# An antibody Fv against a RelE/ParE family toxin

The target is a type II toxin-antitoxin system RelE/ParE family toxin from a Chloroflexia bacterium.

Target sequence: MMSNIEFRVSPRAEQDLAAIRNYTRKTWGTGQEDAYALVIRNAFGRIQAFPEIGRRVSEQRPTVHELVLEYPTIVYQYAANTVTILRIVNPRRRRKH

Starting Fv, numbered sequentially along each chain: VH: QVQLVQSGAEVKKPGASVKVSCKVSGYTLTVGLLHWVRQAPGKGLEWMGGFDPKSGRAIYAQKFQGRVTMTEDTSTDTAYMELSSLRSEDTAVYYCATENEKYPESLIYDPWGRGTLVTVSS VL: QSALTQPPSASGSPGQSVTISCTGTSSDVELLAFVSWYQQHPGKAPKLMIYEVSKRASGVPDRFSGSKSGNTASLTVSGLQAEDEADYYCSSISDSGVGLVFGTGTKVTVL

Predicted starting complex, target first:
Amino acid sequence: MMSNIEFRVSPRAEQDLAAIRNYTRKTWGTGQEDAYALVIRNAFGRIQAFPEIGRRVSEQRPTVHELVLEYPTIVYQYAANTVTILRIVNPRRRRKH
Amino acid sequence: QVQLVQSGAEVKKPGASVKVSCKVSGYTLTVGLLHWVRQAPGKGLEWMGGFDPKSGRAIYAQKFQGRVTMTEDTSTDTAYMELSSLRSEDTAVYYCATENEKYPESLIYDPWGRGTLVTVSS
Amino acid sequence: QSALTQPPSASGSPGQSVTISCTGTSSDVELLAFVSWYQQHPGKAPKLMIYEVSKRASGVPDRFSGSKSGNTASLTVSGLQAEDEADYYCSSISDSGVGLVFGTGTKVTVL
Repeated sequence: MMSNIEFRVSPRAEQDLAAIRNYTRKTWGTGQEDAYALVIRNAFGRIQAFPEIGRRVSEQRPTVHELVLEYPTIVYQYAANTVTILRIVNPRRRRKH
Repeated sequence: QVQLVQSGAEVKKPGASVKVSCKVSGYTLTVGLLHWVRQAPGKGLEWMGGFDPKSGRAIYAQKFQGRVTMTEDTSTDTAYMELSSLRSEDTAVYYCATENEKYPESLIYDPWGRGTLVTVSS
Repeated sequence: QSALTQPPSASGSPGQSVTISCTGTSSDVELLAFVSWYQQHPGKAPKLMIYEVSKRASGVPDRFSGSKSGNTASLTVSGLQAEDEADYYCSSISDSGVGLVFGTGTKVTVL
């Protein structure tokens, strides 16, 4: 029987998201904040569906992966049929013109 | 340059199965997700499912759950889509397509295979 | 699951402009932030024309433009040419983030 993959967001990743949303809203407005939130939501869905889509961070931490997007990197753990979002790293992005 | 080369047209009877192949050249199968999309004659495009070559994991559209299987053979860089219990409404052109890795935030399909016509007739 | 509705057909004379609408039927207007447009000539695979609402794919002429307003995305083909006669599909990312939802398609006829 196929098990559904459990999906969790760590408190630190929630803090990361809140900080990035606040920074994006203040810098580029609510339109860009909403677009960025949608990028993250779509990425979470893809990670839950395909937990190995991200690259493994190191051989020493074999359950930790990262999905590198244009603007954020999402660090997550996949083990025991569970995905846990650990961090959302956004090294100050600029919307190019 | 990534190219997707699909198997030739097939004619099947109702109740049979079909297995369409999609050979990937120009990169390894572990680069990105592969998708299958079909198009009935005179109709629109319909997503059937996605496949991750790195894990062998597939996610199917609800409509096809239980009838479709997506697999790969890494020794030949070839993906497969098998659809079982065929009916006349399964007559369609079946496409494989890859996500474009240059745009990881946009879910776009580029390139596409040329399509495989599957005709189901009694 | 979201659905994207397009007019079944549109037509114009050479040199005119044609605009094709793509309207979401779900309450999730945010999915239109990633609308793409594909062109399909008879017997051929779809070809990506526009992504992220308004960005042209490589090699696509600038007479193809995309836009969005509210729950509707639009593709405009200006300076209509004979080779623009094709089917056009909008697409958006599904609610799960995994696959695409395609619009119902629009056949463009050049008169």

The structures and effects described here come from computation, so they are plausible predictions that no measurement has verified.

## Light-chain loops at target Arg41 and Asn42

Light Leu31Asn/Ile93Pro is predicted to strengthen binding. Light Leu31 has no lasting contact with the target, whereas the amide of Asn31 hydrogen bonds to target Arg41. Light Pro93 only grazes target Asn42, which Ile93 packs against, but heavy Leu107 now settles onto target Asn42 and Arg46. Either mutation could account for the gain, and both enter the working design.

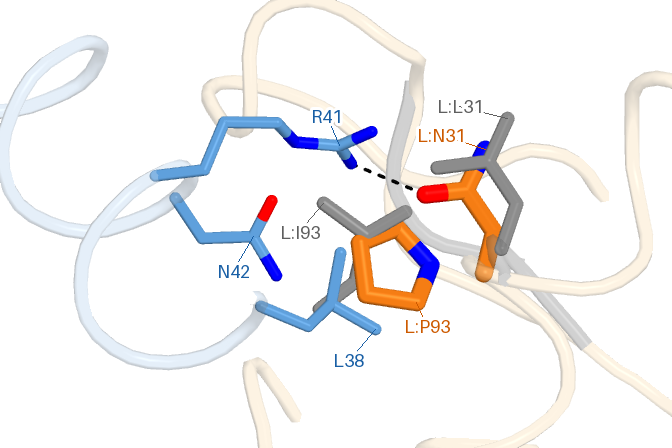
Light Leu31Asn/Ile93Pro near target Leu38, Arg41 and Asn42, with old side chains in gray, new ones in orange and target residues in blue. Throughout, dashed lines are the polar contacts of just the one model drawn; a bond that most other predictions lack is treated as absent in the text.

With light Asn31Phe/Gly97Leu, computed binding goes down sharply. The phenyl ring cannot keep the hydrogen bond to target Arg41 and merely brushes the surface. Light Leu97 packs against target Asn42 and Gly45, where glycine makes little contact, but the added packing does not rescue the pair.

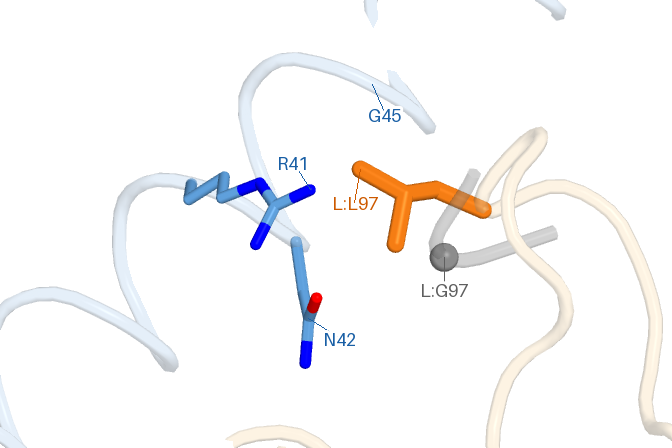
Light Gly97Leu with target Arg41, Asn42 and Gly45.

## Heavy-chain loops at target Ala49, Phe50 and Ile53

Heavy Leu33Met is expected to reduce affinity greatly. The leucine rests on a hydrophobic patch formed by target Phe50 and Ile53. Methionine is also nonpolar, but it is longer, unbranched and more flexible. The variant cannot be placed reliably on the target, so no particular contact explains the loss.

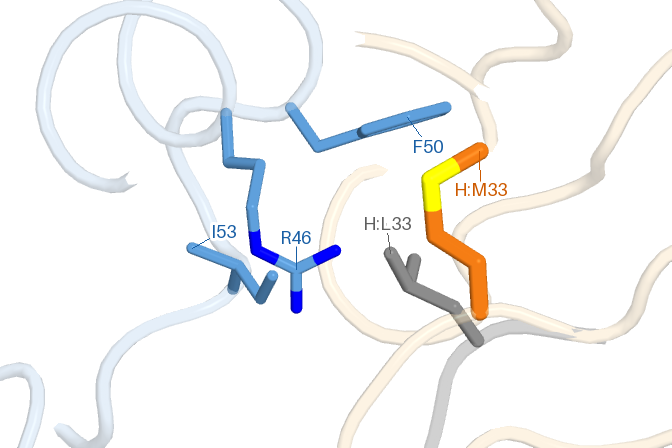
Heavy Leu33Met, overlaid on the earlier pose, with target Arg46, Phe50 and Ile53.

Predicted affinity falls steeply with heavy Arg57Lys. The arginine lies against target Ile5, Ala49 and Phe50 and hydrogen bonds to the Ala49 backbone. Lysine keeps the charge and that bond but loses the packing, and heavy Lys54 lets go of the target Glu52 backbone. The broad, flat guanidinium group probably supplies surface that an amine cannot.

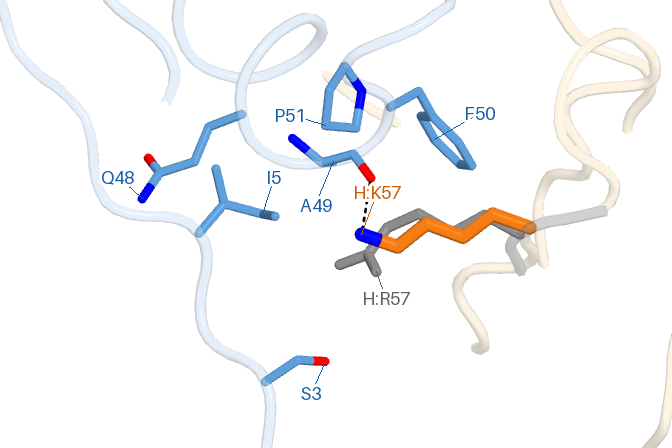
Heavy Arg57Lys with target Ile5, Ala49, Phe50 and Pro51.

## Around the target helix from Asp34 to Arg46

Light Asn31Asp/Ser96His leaves computed binding about the same and is not kept. The hydrogen bond from light position 31 to target Arg41 becomes a salt bridge, and heavy Ile59 picks up target Met1. Light His96, like the serine, only skims target Asn42, Gly45 and Arg46. Unless the two mutations offset each other, a charged partner serves target Arg41 no better than a neutral amide.

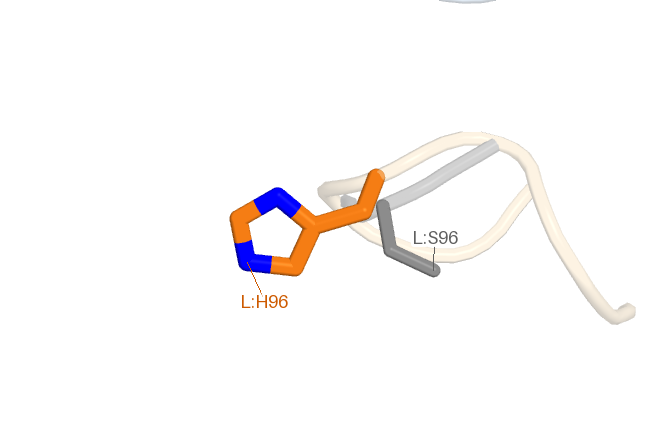
Light Ser96His, with no target residue close enough to be drawn.

Heavy Ser55Arg/Leu107Tyr is far inferior by the score. Heavy Arg55 packs against target Glu52 as the serine does, without forming a salt bridge. Heavy Tyr107 keeps target Asn42 but loses Arg46. Heavy Arg57 gains target Pro51, while heavy Lys54 loses its bond to the target Glu52 backbone and heavy Glu105 loses target Val39 and its bond to the Tyr71 backbone. The extra bulk at one or both sites may shift the heavy-chain loops.

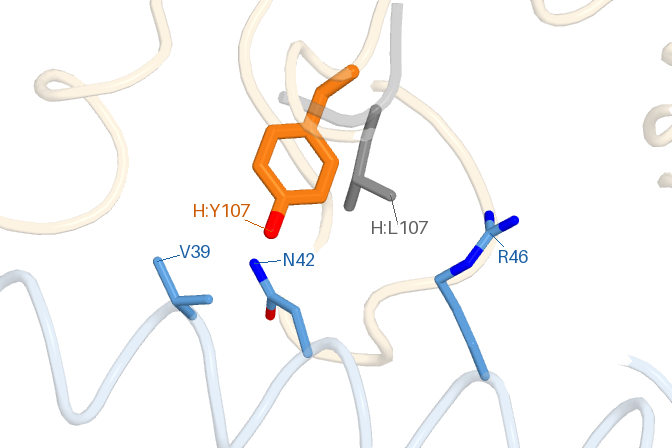
Heavy Leu107Tyr with target Val39, Asn42 and Arg46.

Computed binding goes up with light Ala33Leu. Alanine scarcely reaches target Leu38, whereas leucine packs against both Leu38 and Asp34. Target Arg95 also joins the interface, forming salt bridges with heavy Glu105 and light Glu52 and lying against light Phe34. The larger nonpolar side chain appears to fill space beside the helix and may favor a pose that recruits the target's C-terminal tail. It becomes part of the working design.

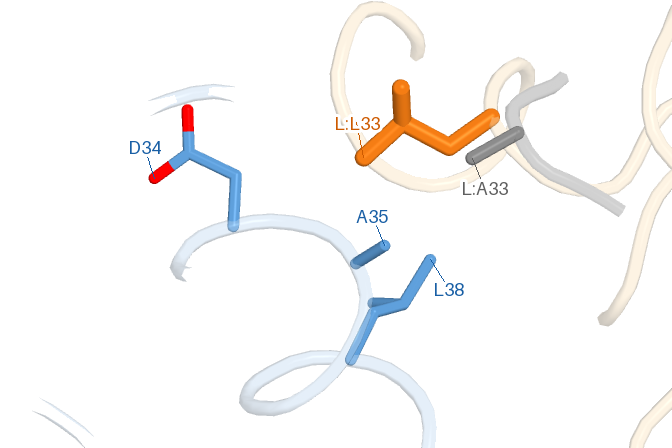
Light Ala33Leu with target Asp34, Ala35 and Leu38.

## The target Phe50 patch and light CDR3

Heavy Leu33Tyr/Ile59Leu is predicted to weaken binding severely. Both original residues pack against target Phe50, with heavy Leu33 also reaching target Ile53 and heavy Ile59 reaching target Ala49. Adding a ring at one site and moving a branch at the other may spoil this fit, but the variant has no dependable pose and the two effects cannot be separated.

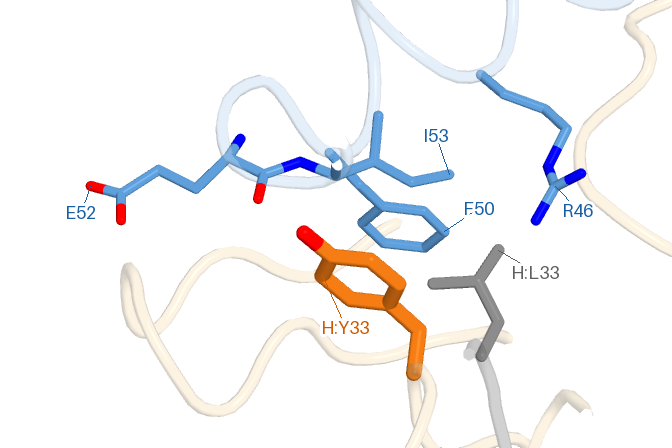
Heavy Leu33Tyr with target Arg46, Phe50, Glu52 and Ile53.

For heavy Leu33Arg with light Asn31Thr, predicted affinity falls. Heavy Arg33 still packs against target Phe50 and Ile53, but it brings a positive charge close to target Arg46. Light Thr31 gives up the hydrogen bond to target Arg41 and only grazes Leu38. Some packing is gained elsewhere, while heavy Arg57 loses target Phe50, and heavy Lys54 and Glu105 lose bonds to the backbone of target Ile53 and Tyr71, respectively. Repulsion and the missing hydrogen bonds are both plausible causes.

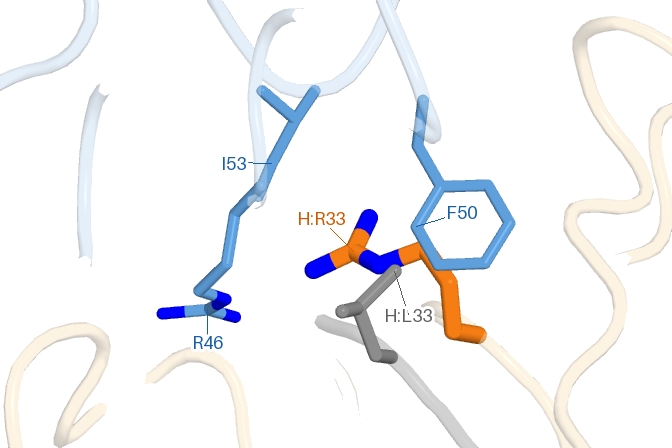
Heavy Leu33Arg with target Arg46, Phe50 and Ile53.

Light Val98Ala is expected to reduce affinity by a large margin. Valine packs against target Arg46 and Phe50, while alanine makes only glancing contact with target Ala49 and Phe50. Heavy Arg57 also comes off target Phe50, heavy Leu107 comes off target Asn42, and heavy Glu105 loses its salt bridge to target Arg95. Removing two methyl groups seems to loosen a cluster shared by both antibody chains.

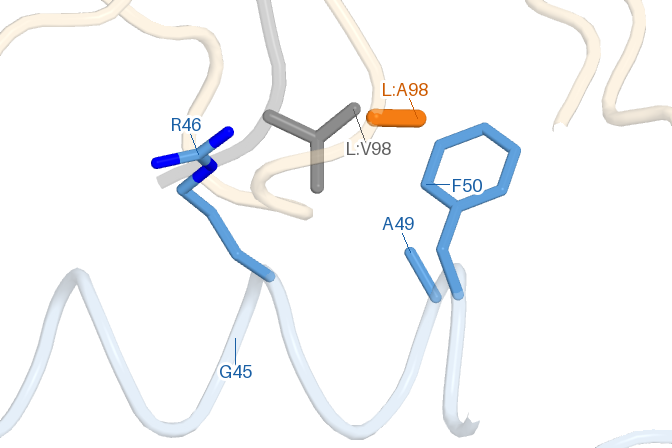
Light Val98Ala with target Gly45, Arg46, Ala49 and Phe50.

Computed binding goes down a long way with light Gly97Ser. Glycine barely meets target Asn42 and Arg46, and serine makes no stable contact, so the site's own contacts explain little. Light Glu30 gains a salt bridge to target Arg41, but heavy Glu105 loses target Arg95, heavy Leu107 loses target Asn42, and light Leu33 loses target Asp34. The loop may need a backbone conformation that glycine adopts more easily than other residues.

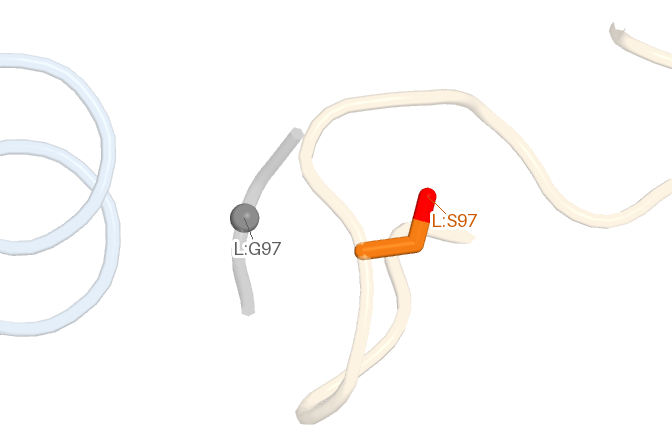
Light Gly97Ser, with the old binder overlaid on the new pose and no target residue near enough to be drawn.

Light Gly97Leu/Val98Tyr is much inferior by the score. It removes the loop's glycine and puts a large ring where valine fits against target Arg46 and Phe50. Crowding or a distorted loop could be responsible, although the placement of the variant is too uncertain to tell.

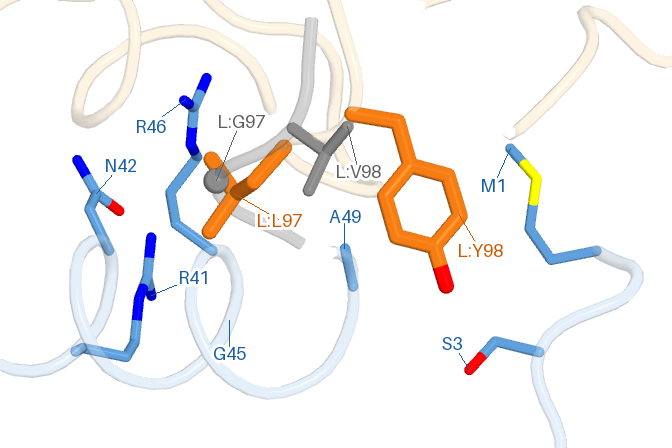
Light Gly97Leu/Val98Tyr with target Arg41, Asn42, Gly45, Arg46 and Ala49.

Heavy Arg57Val with light Val98Glu is predicted to weaken binding drastically. Heavy Arg57 spans target Met2, Ile5, Ala49 and Phe50, and valine has neither its reach nor a side-chain donor for the Ala49 backbone. Light Glu98 could in principle pair with target Arg46, but it would also put a carboxylate beside target Phe50. No reliable pose emerges, so these explanations rest on the old contacts alone.

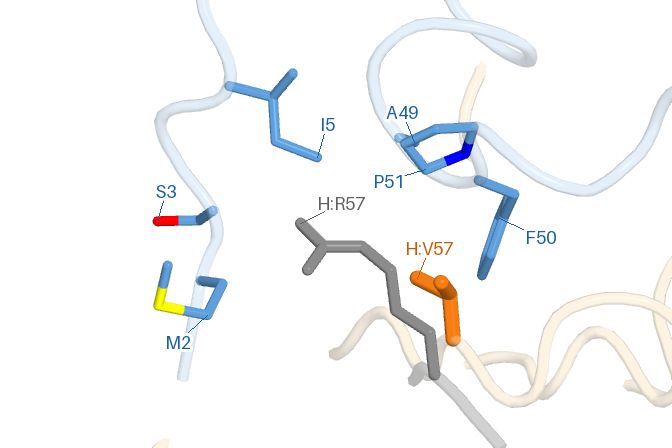
Heavy Arg57Val, overlaid on the earlier pose, with target Met2, Ile5, Ala49 and Phe50.

## Light CDR1 at target Leu38

Predicted affinity falls with light Leu33Ile. Both isomers pack against target Asp34 and Leu38, so the local contacts do not distinguish them. The backbone hydrogen bond between light Ser94 and target Arg41 disappears, though so does an unfavorable approach of light Lys55 to target Arg95. Branching next to the backbone may seat the loop a little differently.

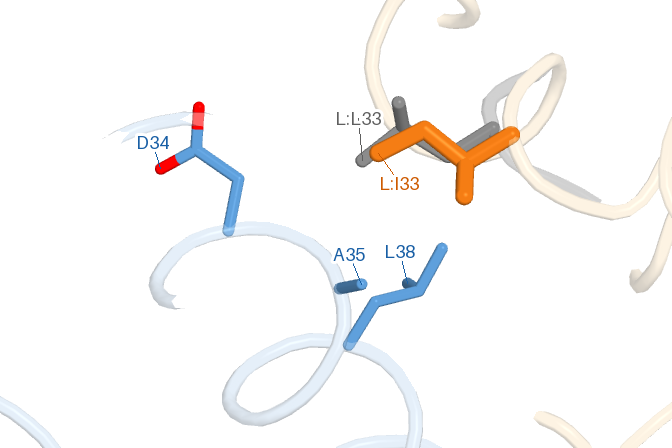
Light Leu33Ile with target Asp34, Ala35 and Leu38.

Light Phe34Asp makes computed binding go down heavily. The ring covers target Leu38, Val39 and Arg95, whereas aspartate only brushes target Leu38 and Asn42 and forms no salt bridge with Arg95. Light Pro93 moves onto target Asn42, but heavy Leu107 loses target Asn42 and Arg46, and heavy Glu105 loses target Arg95. A small charged group is probably a poor cover for this largely hydrophobic surface.

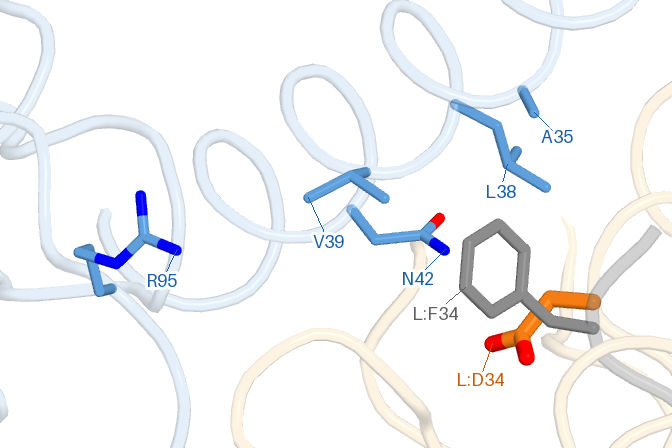
Light Phe34Asp with target Leu38, Val39, Asn42 and Arg95.

With light Glu30Gly, predicted affinity is essentially unchanged, and the working design keeps the glutamate. Although light Glu30 forms a salt bridge with target Arg41 in the starting design, by now it only grazes target Leu38, as does glycine. Its side chain therefore seems dispensable. Light Leu33 also loses its packing on target Leu38, without an evident cost.

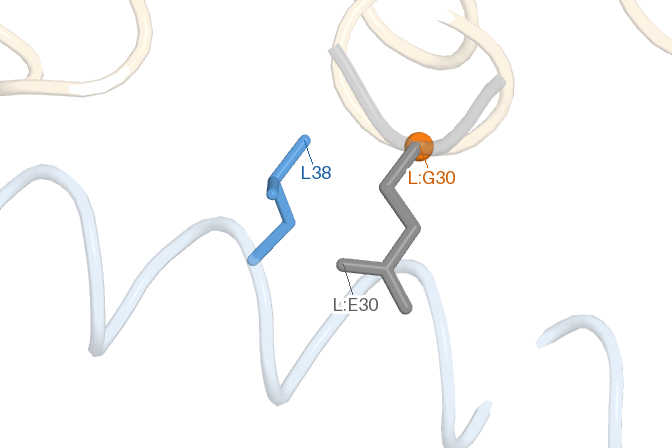
Light Glu30Gly with target Leu38.

## Heavy CDR2 and its neighbors at target Phe50

Heavy Ala58Leu with light Gly97Ser is expected to reduce affinity markedly. Heavy Ala58 makes only light contact with target Phe50, and light Gly97 with target Asn42 and Arg46. The variant has no trustworthy pose. Since light Gly97Ser causes a large predicted loss alone, the pair says little about heavy Leu58.

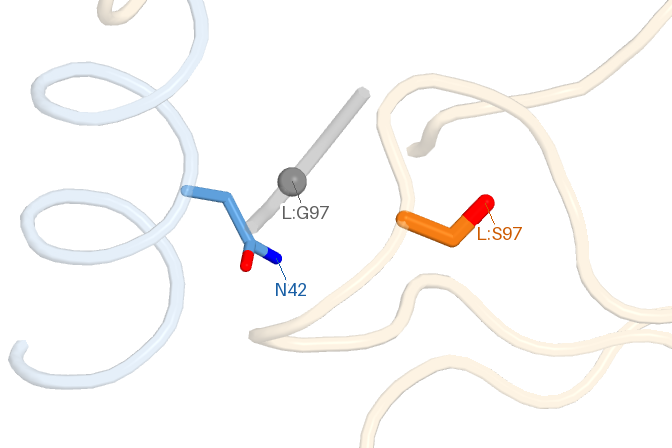
Light Gly97Ser, overlaid on the earlier pose, with target Asn42.

Heavy Asp52Glu/Lys54Thr is also far inferior by the score. Heavy Glu52 packs against target Phe50 as the aspartate does, but the short heavy Thr54 loses the lysine's hydrogen bond to the target Ile53 backbone. Heavy Arg57 gains target Pro51 and light Phe34 gains target Ala35, while target Arg95 separates from heavy Glu105, light Phe34 and light Glu52. These distant changes suggest a shift of the whole Fv, which either mutation could cause.

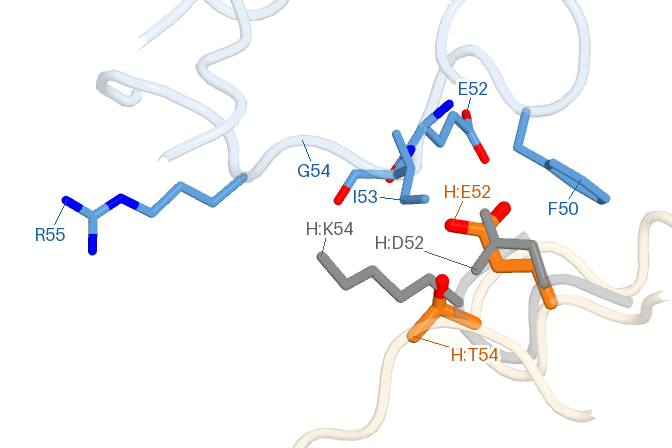
Heavy Asp52Glu/Lys54Thr with target Phe50, Glu52, Ile53, Gly54 and Arg55.

## What the target wants from a binder

The best design carries light Leu31Asn/Ala33Leu/Ile93Pro and an unchanged heavy chain. It is predicted to bind far more strongly than the starting Fv, and its interface is modelled with confidence.

Final sequence: VH: QVQLVQSGAEVKKPGASVKVSCKVSGYTLTVGLLHWVRQAPGKGLEWMGGFDPKSGRAIYAQKFQGRVTMTEDTSTDTAYMELSSLRSEDTAVYYCATENEKYPESLIYDPWGRGTLVTVSS VL: QSALTQPPSASGSPGQSVTISCTGTSSDVENLLFVSWYQQHPGKAPKLMIYEVSKRASGVPDRFSGSKSGNTASLTVSGLQAEDEADYYCSSPSDSGVGLVFGTGTKVTVL

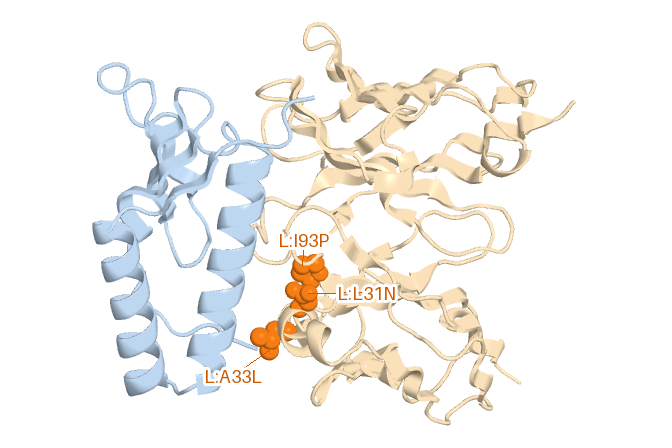
The whole final complex, with the target in pale blue, the binder in pale orange and the side chains that differ from the start as orange spheres.

Around target Ala49, Phe50 and Ile53, the predictions favor closely fitted aliphatic side chains at heavy Leu33, heavy Ile59 and light Val98, together with the long, flat heavy Arg57. Heavy Arg57 and Lys54 also donate hydrogen bonds to the target backbone. Even the conservative heavy Leu33Met, heavy Arg57Lys and light Val98Ala carry large predicted costs.

Along the target helix, the predictions favor nonpolar cover for Leu38 and Val39: leucine at light 33, ahead of alanine or isoleucine, and the aromatic ring at light 34. Target Arg41 suits a hydrogen-bond acceptor at light 31, where asparagine serves and aspartate appears comparable. Heavy Leu107 covers target Asn42 and Arg46, with proline at light 93 in the preferred design.

Acidic side chains meet the target's other arginines. Heavy Glu99 pairs with target Arg46, while heavy Glu105 and light Glu52 pair with target Arg95. Heavy Glu105 also bonds to the backbone of target Glu70 and Tyr71. These acids are never mutated, so their value is inferred from contacts.

The predictions argue against replacing light Gly97, reshaping the side chains around target Phe50, exchanging the light Phe34 ring for a small acid and, less certainly, placing positive charge near target Arg46. Light Glu30, and probably light Ser96, lie at the edge of the interface and leave more room for change.